Mutating a minibinder against an NAD(P)-binding domain-containing protein

The target is an NAD(P)-binding domain-containing protein from Euteleostomi.

Target sequence: MKATVNAMKQAKVNRIIAMSSWFSEPNSSTNAGYMVRFLILPMIRSLMNNMYEMETVLSKTEDINWTVVRPSGLTNEPATAKEFLTHEGYFVPYPSEGRLETSISRADVARFMLSLLNSSAWDRKGVSMTTK

Starting binder sequence: SRRLVERRAERLVRALARQTGRPARARVEPEPGTDYAFVFIRYEDDPNPVHVFVGDRDTGELALLLLLV

In silico complex, binder last:
Amino acid sequence: MKATVNAMKQAKVNRIIAMSSWFSEPNSSTNAGYMVRFLILPMIRSLMNNMYEMETVLSKTEDINWTVVRPSGLTNEPATAKEFLTHEGYFVPYPSEGRLETSISRADVARFMLSLLNSSAWDRKGVSMTTK
Amino acid sequence: SRRLVERRAERLVRALARQTGRPARARVEPEPGTDYAFVFIRYEDDPNPVHVFVGDRDTGELALLLLLV
Repeated sequence: MKATVNAMKQAKVNRIIAMSSWFSEPNSSTNAGYMVRFLILPMIRSLMNNMYEMETVLSKTEDINWTVVRPSGLTNEPATAKEFLTHEGYFVPYPSEGRLETSISRADVARFMLSLLNSSAWDRKGVSMTTK
Repeated sequence: SRRLVERRAERLVRALARQTGRPARARVEPEPGTDYAFVFIRYEDDPNPVHVFVGDRDTGELALLLLLV
């Protein structure tokens, strides 16, 4: 991990977008692009068996613009056009009106993560999320 | 453009080779219908990709995609 971060700094790449929850079963969506195949395809090997320690390291690194995405329960449903309900923290609080979605498709999480390339809203933050 | 992402990826590959002592190579795959491209990096002594980045084809900016599961 440190060698990778050092190489990124040398190449002037400072953005990390991480996901802290992941399930192995892929969504069979017919319109999925490379991002969904990347999310569906091979598991990170044993590199991630210390996931919680990796979050701590990221949060202490001053030169890295990180975001950790913490989705609700993952499903394999197709992507939607639904808006996201987001919260800074480890879970999405119950709304004062309406219902809290307790699940989100892997394809919708990928859609959210790609949006972070063009948004500073969650720079250096952990964001819990689901759909509205 | 794809060339912006490729230029940034080449810098990253060189930096990775310096930091690890292992020659590395990048493969850039545009995502159809979007302004994004994926960068799959592997070390030449390992046939499997070990780092995945996503790049903005308009700016060439890269982000590391990391799974913490």

All structures and binding effects described here are inferred by computation, and none has been measured.

The first mutant carries V54K and L65W. Val54, on binder strand 3, rests against target Leu114 and Leu117, while Leu65, on strand 4, grazes target Ile17. The predicted effect is strongly negative, and no reliable binding arrangement emerges. Placing a charge against two leucines is a plausible cause, although the bulky tryptophan may contribute.

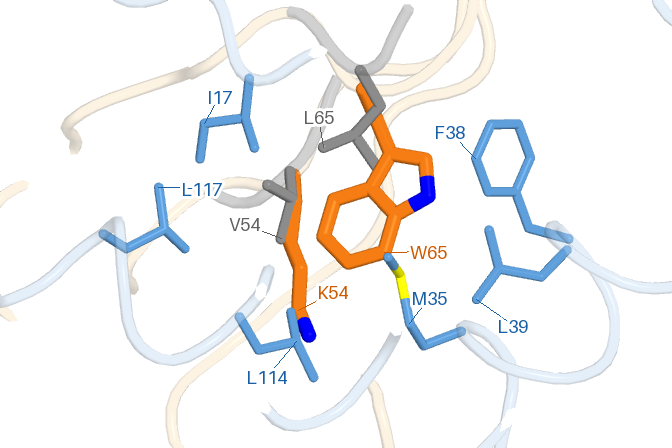
V54K and L65W laid onto the earlier pose near target Ile17, Leu114 and Leu117, with old side chains gray, new ones orange and target residues blue. Throughout, dashed lines are the polar contacts of just the one model drawn; the description keeps to bonds found in a majority of the models.

Again from the starting design, Q19E is paired with L66I. Gln19, in the binder helix, touches target Ala3, Asn6, Ala7 and Gln10. Leu66, on strand 4, meets target Ile16, Ala18 and Met54 and forms backbone hydrogen bonds with Ile17 and Met19. Predicted affinity rises, making this the best design so far, and both mutations are kept. Glu19 loses the Gln10 contact, while Ile66 trades Met54 for target Met1 and retains the backbone bonds. Isoleucine's preference for strands may help, but the two mutations cannot be separated.

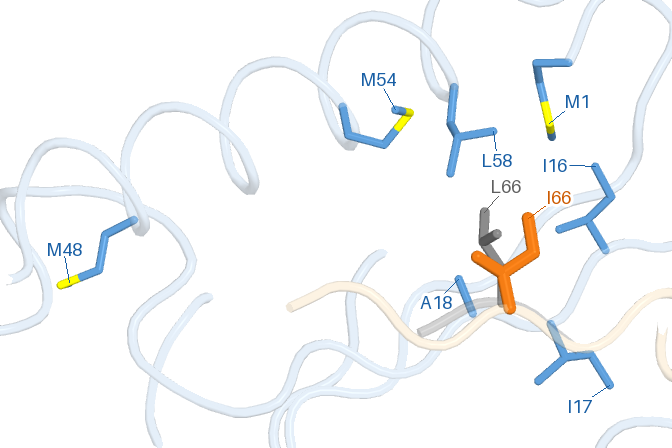
L66I among target Met1, Ile16, Ala18 and Met54.

Next come Y36F, L64Q and L67W. Tyr36, on binder strand 2, contacts target Leu114 and Leu117 and hydrogen-bonds to Asn118. Leu64, on strand 4, lies against target Met8 and Ile16, and Leu67, in the binder's tail, touches target Met19. The modelled interface deteriorates. The new residues keep these packing partners, but the Asn118 bond disappears, as does the contact of binder His51 with target Thr4. The missing hydroxyl, or a polar amide in nonpolar surroundings, could be responsible.

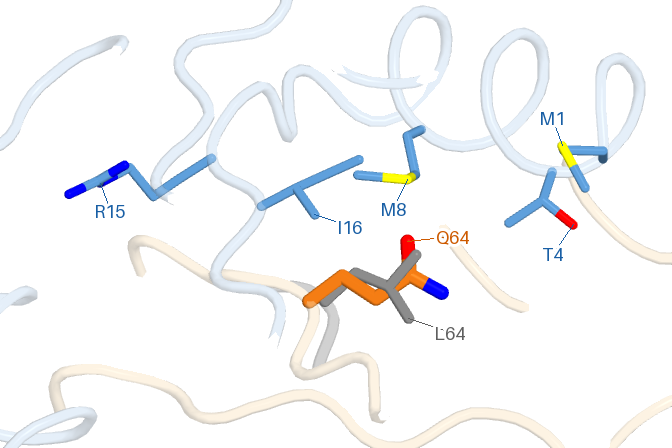
L64Q beside target Thr4, Met8 and Ile16.

V54K is now combined with L68Y. Binder Val54 sits on target Leu114 and Leu117, while the tail residue Leu68 touches target Met19 and Met54 and makes backbone bonds with Met19 and Ser21. Predicted affinity falls sharply. Lys54 hydrogen-bonds to the Leu114 backbone, but binder Tyr36 loses its packing against both leucines, and Tyr68 lacks the backbone bonds. Both lysine mutants fare badly, suggesting that position 54 should stay nonpolar.

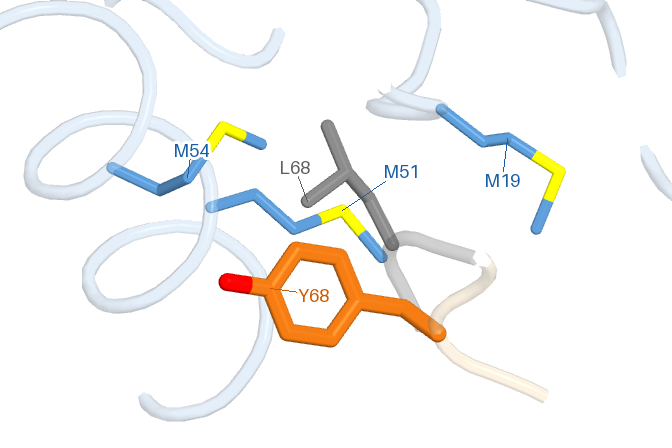
L68Y near target Met19, Met51 and Met54, with the old binder laid onto the new pose.

Y36W, F53I and A63Q alter three binder strands. Tyr36 contacts target Leu114, Leu117 and Asn118, Phe53 on strand 3 covers target Met8 and Val13, and Ala63 on strand 4 meets target Arg15 and Ile17. The combination is predicted to be highly deleterious, and the binder cannot be placed with confidence. Crowding at positions 36 and 63, or loss of the ring at 53, might spoil the fit.

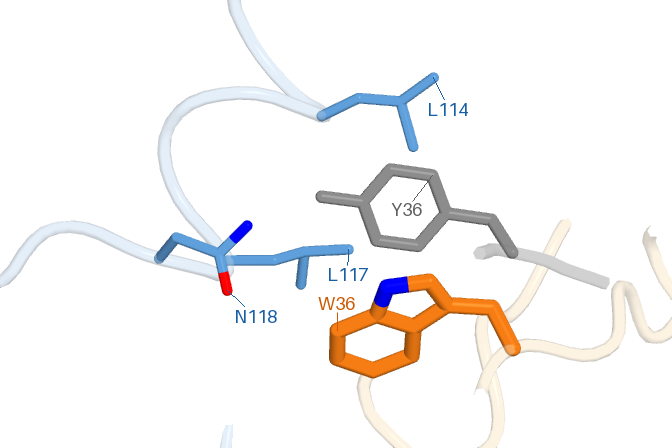
Y36W next to target Leu114, Leu117 and Asn118.

D56A and E61R replace two acidic binder residues. Asp56, on strand 3, only brushes target Asn118, and Glu61, on strand 4, has no consistent partner. The pair is predicted to be neutral and is not kept. Arg61 reaches the backbone of target Leu117 with a hydrogen bond, and Ala56 remains peripheral. An added hydrogen bond thus need not produce a net gain.

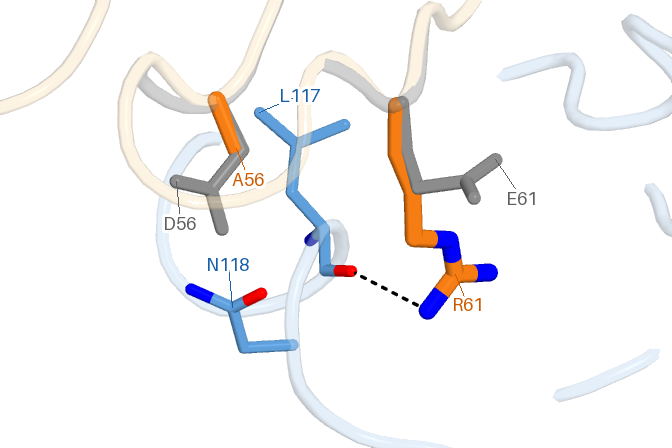
D56A and E61R near target Leu117 and Asn118.

Consider L12V with I66Q. Leu12, in the binder helix, touches target Ala7, Met8 and Ala11, and binder Ile66 touches target Met1, Ile16 and Ala18. The predicted effect is negative. Val12 reaches only Ala11, and Gln66 loses Ile16 despite keeping its backbone bonds. Shortening one side chain and making the other polar probably weakens hydrophobic packing.

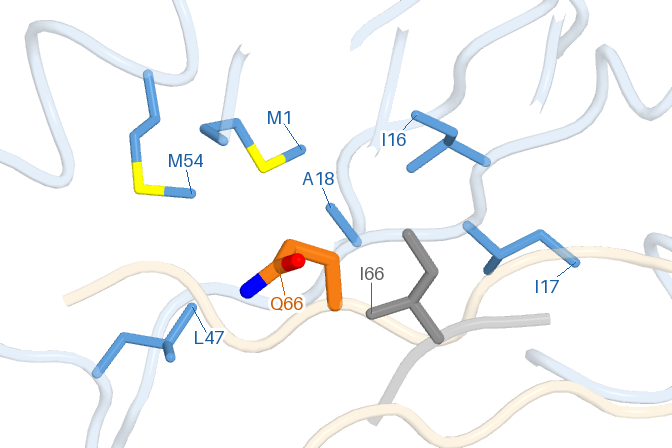
I66Q among target Met1, Ile16 and Ala18.

The following mutant combines R8E and F53Q. Arg8, in the binder helix, hydrogen-bonds to the backbone of target Lys12 and touches Val13, while binder Phe53 covers target Met8 and Val13. Predicted affinity falls steeply, leaving no dependable model of the complex. Glutamine is probably a poor substitute for a ring on this greasy surface, though the charge reversal may also matter.

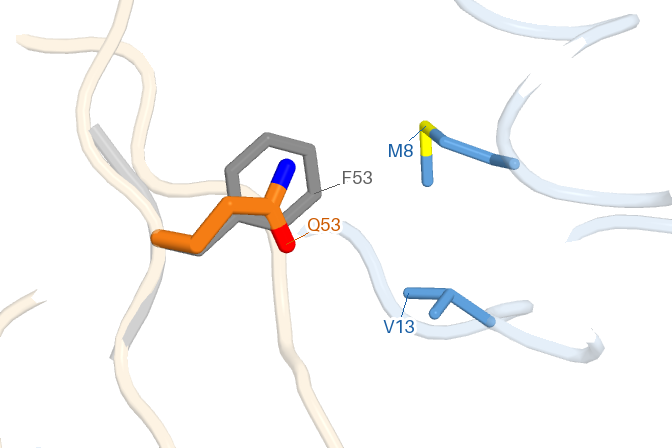
F53Q laid onto the earlier pose beside target Met8 and Val13.

Y36M and L64S follow. Binder Tyr36 engages target Leu114, Leu117 and Asn118. Binder Leu64 contacts target Met8 and Ile16, and its backbone pairs with Arg15 and Ile17. The predicted effect is strongly negative, with no trustworthy pose to inspect. Serine is small and polar, so it may leave the leucine's space unfilled, and methionine cannot reproduce the tyrosine's ring or hydroxyl.

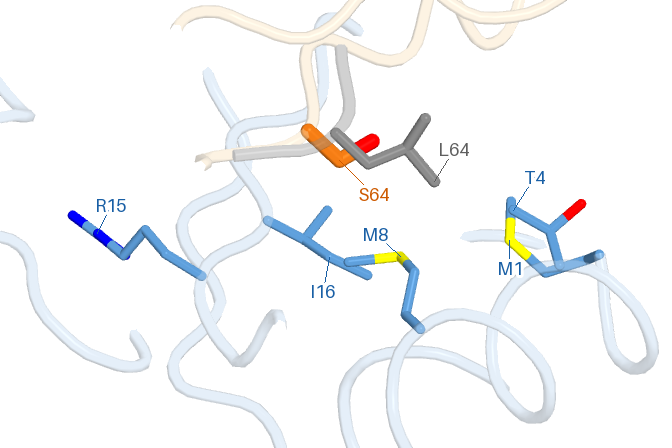
L64S near target Met8, Arg15 and Ile16.

In the F53Y and L65A mutant, the binder residues replaced are Phe53, which lies on target Met8 and Val13, and Leu65, which skims target Ile17 and Met113. The modelled interface deteriorates greatly. Yet Tyr53 keeps both partners and Ala65 still grazes Ile17, so the contacts do not explain so large a loss. A buried hydroxyl or a less stable strand 4 is possible.

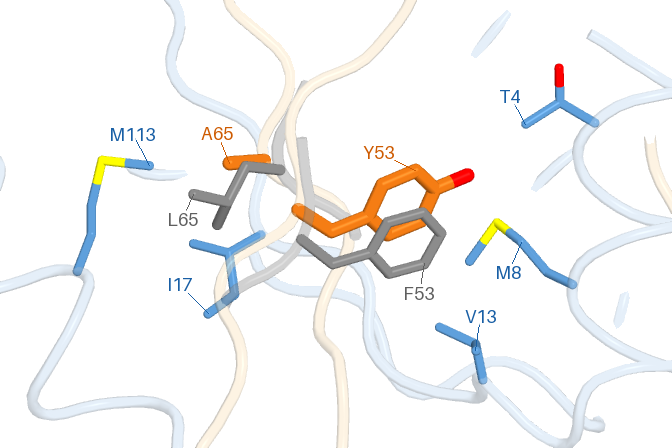
F53Y and L65A with target Met8, Val13, Ile17 and Met113.

Y36N and L64I revisit binder Tyr36, at target Leu114, Leu117 and Asn118, and binder Leu64, at target Met8 and Ile16. Together they are predicted to be very deleterious, and the binder's placement becomes uncertain. Asparagine offers the leucines little nonpolar surface. Isoleucine remains hydrophobic but branches closer to the backbone, which may not suit this site.

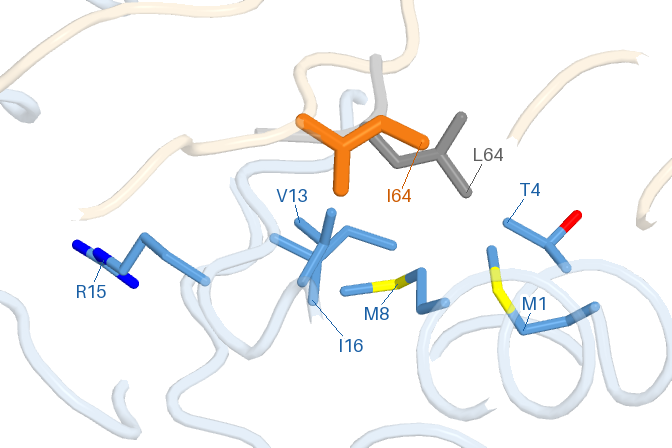
L64I beside target Met8, Val13 and Ile16.

A15E is tested with L64V. Ala15, in the binder helix, sits against target Ala7 and Gln10, while binder Leu64 reaches target Met8 and Ile16. A large fall in predicted affinity follows, without a credible bound structure. Glutamate may crowd the helix contact, and valine may be too short to replace leucine.

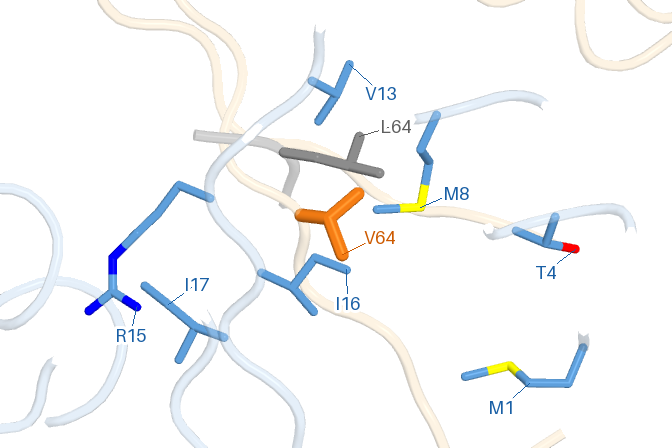
L64V among target Met8, Val13, Arg15 and Ile16.

A63L and L64R change neighbors on binder strand 4. Ala63 faces target Arg15 and Ile17, and Leu64 faces target Met8 and Ile16. The predicted effect is severely negative, and no pose is well supported. Arginine would bring charge into a nonpolar site. Every replacement of Leu64 has accompanied a loss, although always alongside another mutation.

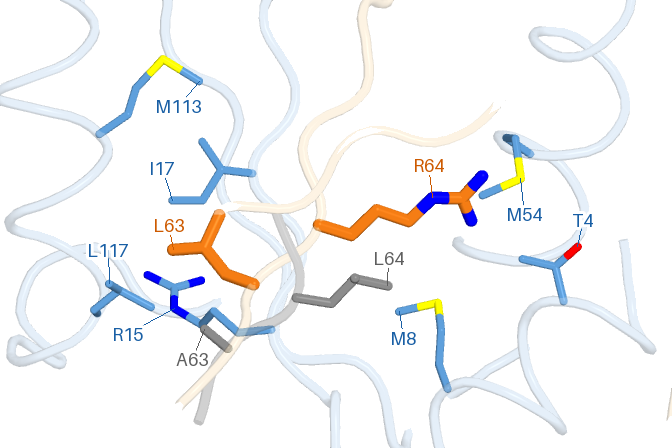
A63L and L64R near target Met8, Arg15 and Ile17.

E61R returns, this time with L68P. Binder Glu61 has no lasting target contact, while binder Leu68 touches target Met19 and Met54 and makes backbone bonds with Met19 and Ser21. The modelled interface improves, and both mutations join Q19E and L66I in the best design so far. Arg61 lies against target Leu117 and bonds to its backbone, despite the nearby positive charge of target Arg15. Binder Asp56 also gains contact with Leu117. Pro68 meets target Met19 and Met51 without the old backbone bonds. Since E61R with D56A was neutral, the gain may reflect proline stiffening the tail, or arginine helping when Asp56 is present.

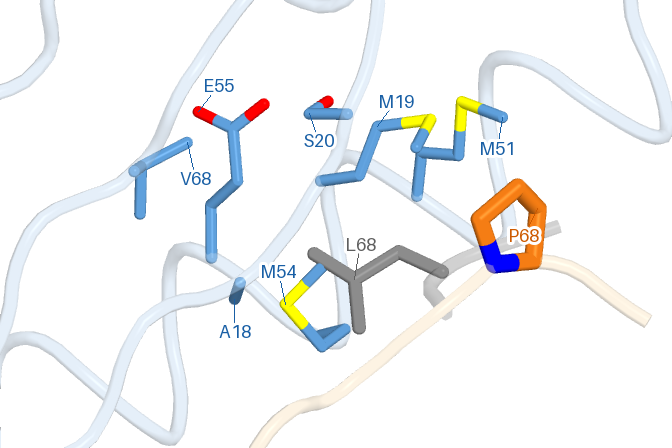
L68P beside target Met19, Met51 and Met54.

On this background come D56A and R57A. Binder Asp56 now touches target Leu117 and hydrogen-bonds to Asn118, whereas Arg57, in the adjoining loop, has no regular target partner. Predicted affinity falls markedly. Ala56 loses the bond, and binder Arg8 and Glu19 lose contacts in the helix. Asp56 may matter more now that it is engaged, or Arg57 may support the binder indirectly.

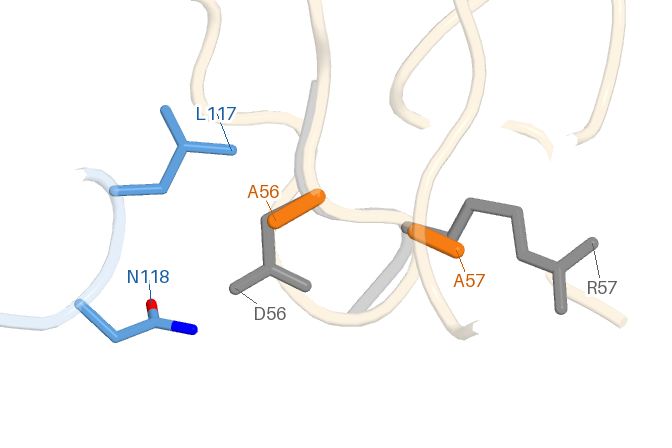
D56A and R57A with target Leu117 and Asn118.

Another mutant pairs R8V with L65F. Binder Arg8 contacts target Val13 and the Lys12 backbone, and binder Leu65 lightly touches target Ile17. Predicted affinity is essentially unchanged, so neither mutation is adopted. Phe65 settles against target Ile17, Met113 and Leu114, but Val8 makes only glancing contact, and binder Tyr36, Val54 and Asp56 each lose an interaction with the target leucines. Gains and losses appear to cancel.

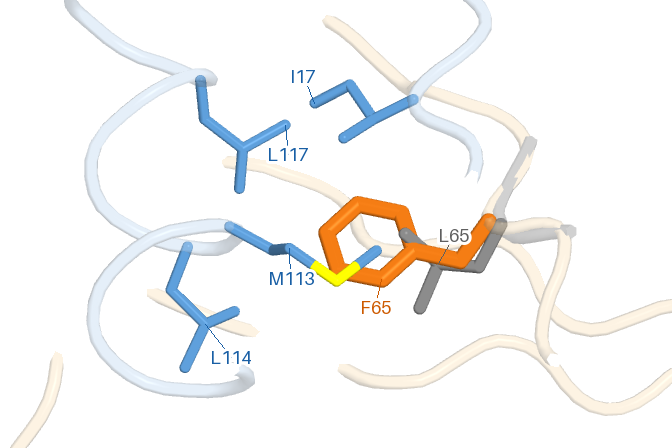
L65F among target Ile17, Met113, Leu114 and Leu117.

Now take F38T, H51E and D56A. Binder Phe38, on strand 2, touches target Leu114. On strand 3, His51 touches target Thr4, and Asp56 engages target Leu117 and Asn118. This set is predicted to be deleterious. Glu51 gains a hydrogen bond to Thr4, but Thr38 has no stable contact, Ala56 loses the Asn118 bond, and binder Arg8 and Phe53 part from target Val13. The new bond apparently does not offset these changes.

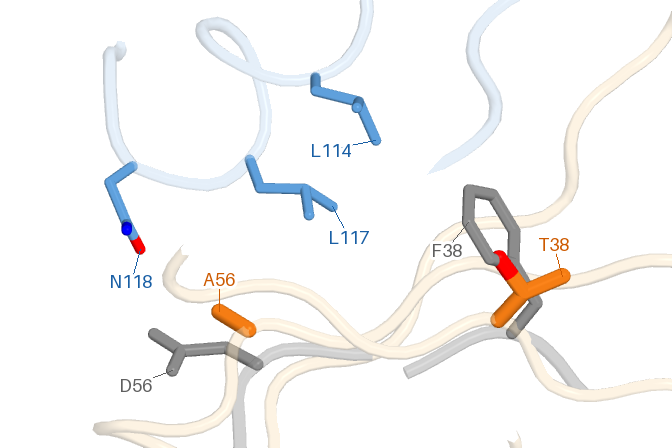
D56A and F38T near target Leu114, Leu117 and Asn118.

F38T is then combined with R8K and D35P. Binder Phe38 rests on target Leu114, binder Arg8 contacts target Lys12 and Val13, and Asp35, in the loop before strand 2, has no persistent target contact. The predicted effect is positive, and all three are kept. Lys8 only brushes the target, and neither Pro35 nor Thr38 touches it steadily. Binder Ile66 gains target Met54, while some interactions with target Leu114 and Leu117 vanish. These contacts do not readily explain the gain, though proline may help preorganize the loop.

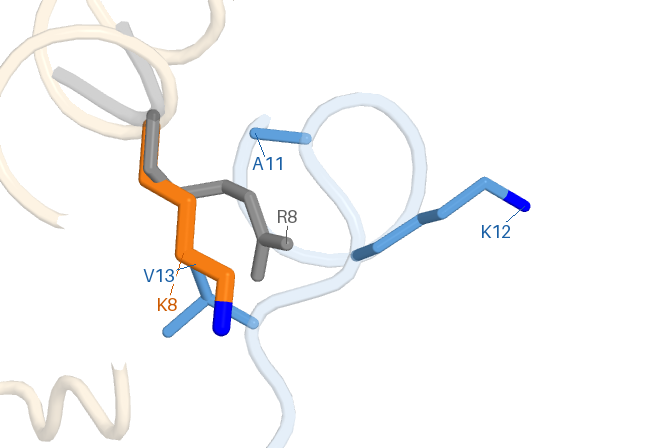
R8K beside target Ala11, Lys12 and Val13.

The best design overall carries R8K, Q19E, D35P, F38T, E61R, L66I and L68P. Its predicted affinity is far above that of the starting design, and its interface is modelled with confidence.

Final binder sequence: SRRLVERKAERLVRALARETGRPARARVEPEPGTPYATVFIRYEDDPNPVHVFVGDRDTGRLALLILPV

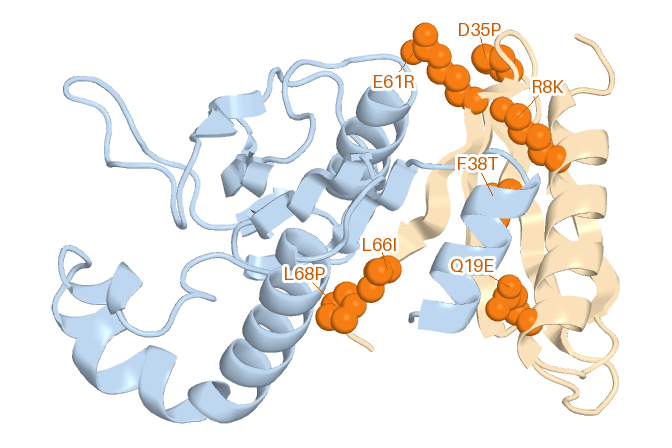
The final complex, with the target pale blue, the binder pale orange and side chains that differ from the start as orange spheres.

For this target, the predictions favor a binder strand that pairs, through positions 64 and 66, with the backbone of target Arg15, Ile17 and Met19, surrounded by well-fitting nonpolar side chains. They favor leucine at binder position 64 against target Met8 and Ile16, isoleucine at 66 against target Ile16 and Ala18, and phenylalanine at 53 over target Met8 and Val13. Binder Val54 and Tyr36 cover target Leu114 and Leu117, while binder Asp56 supplies a hydrogen bond to target Asn118. In the binder helix, Leu12 and the small Ala15 fit against the target helix around Ala7 to Ala11.

Charged residues at binder positions 19 and 61 and prolines at 35 and 68 belong to favored combinations. The predictions argue against polar or charged replacements at 53, 54, 64 and 66, against replacing Tyr36, and even against conservative changes at 53 and 64. Because every mutant carries several mutations, each preference at a single position remains an inference.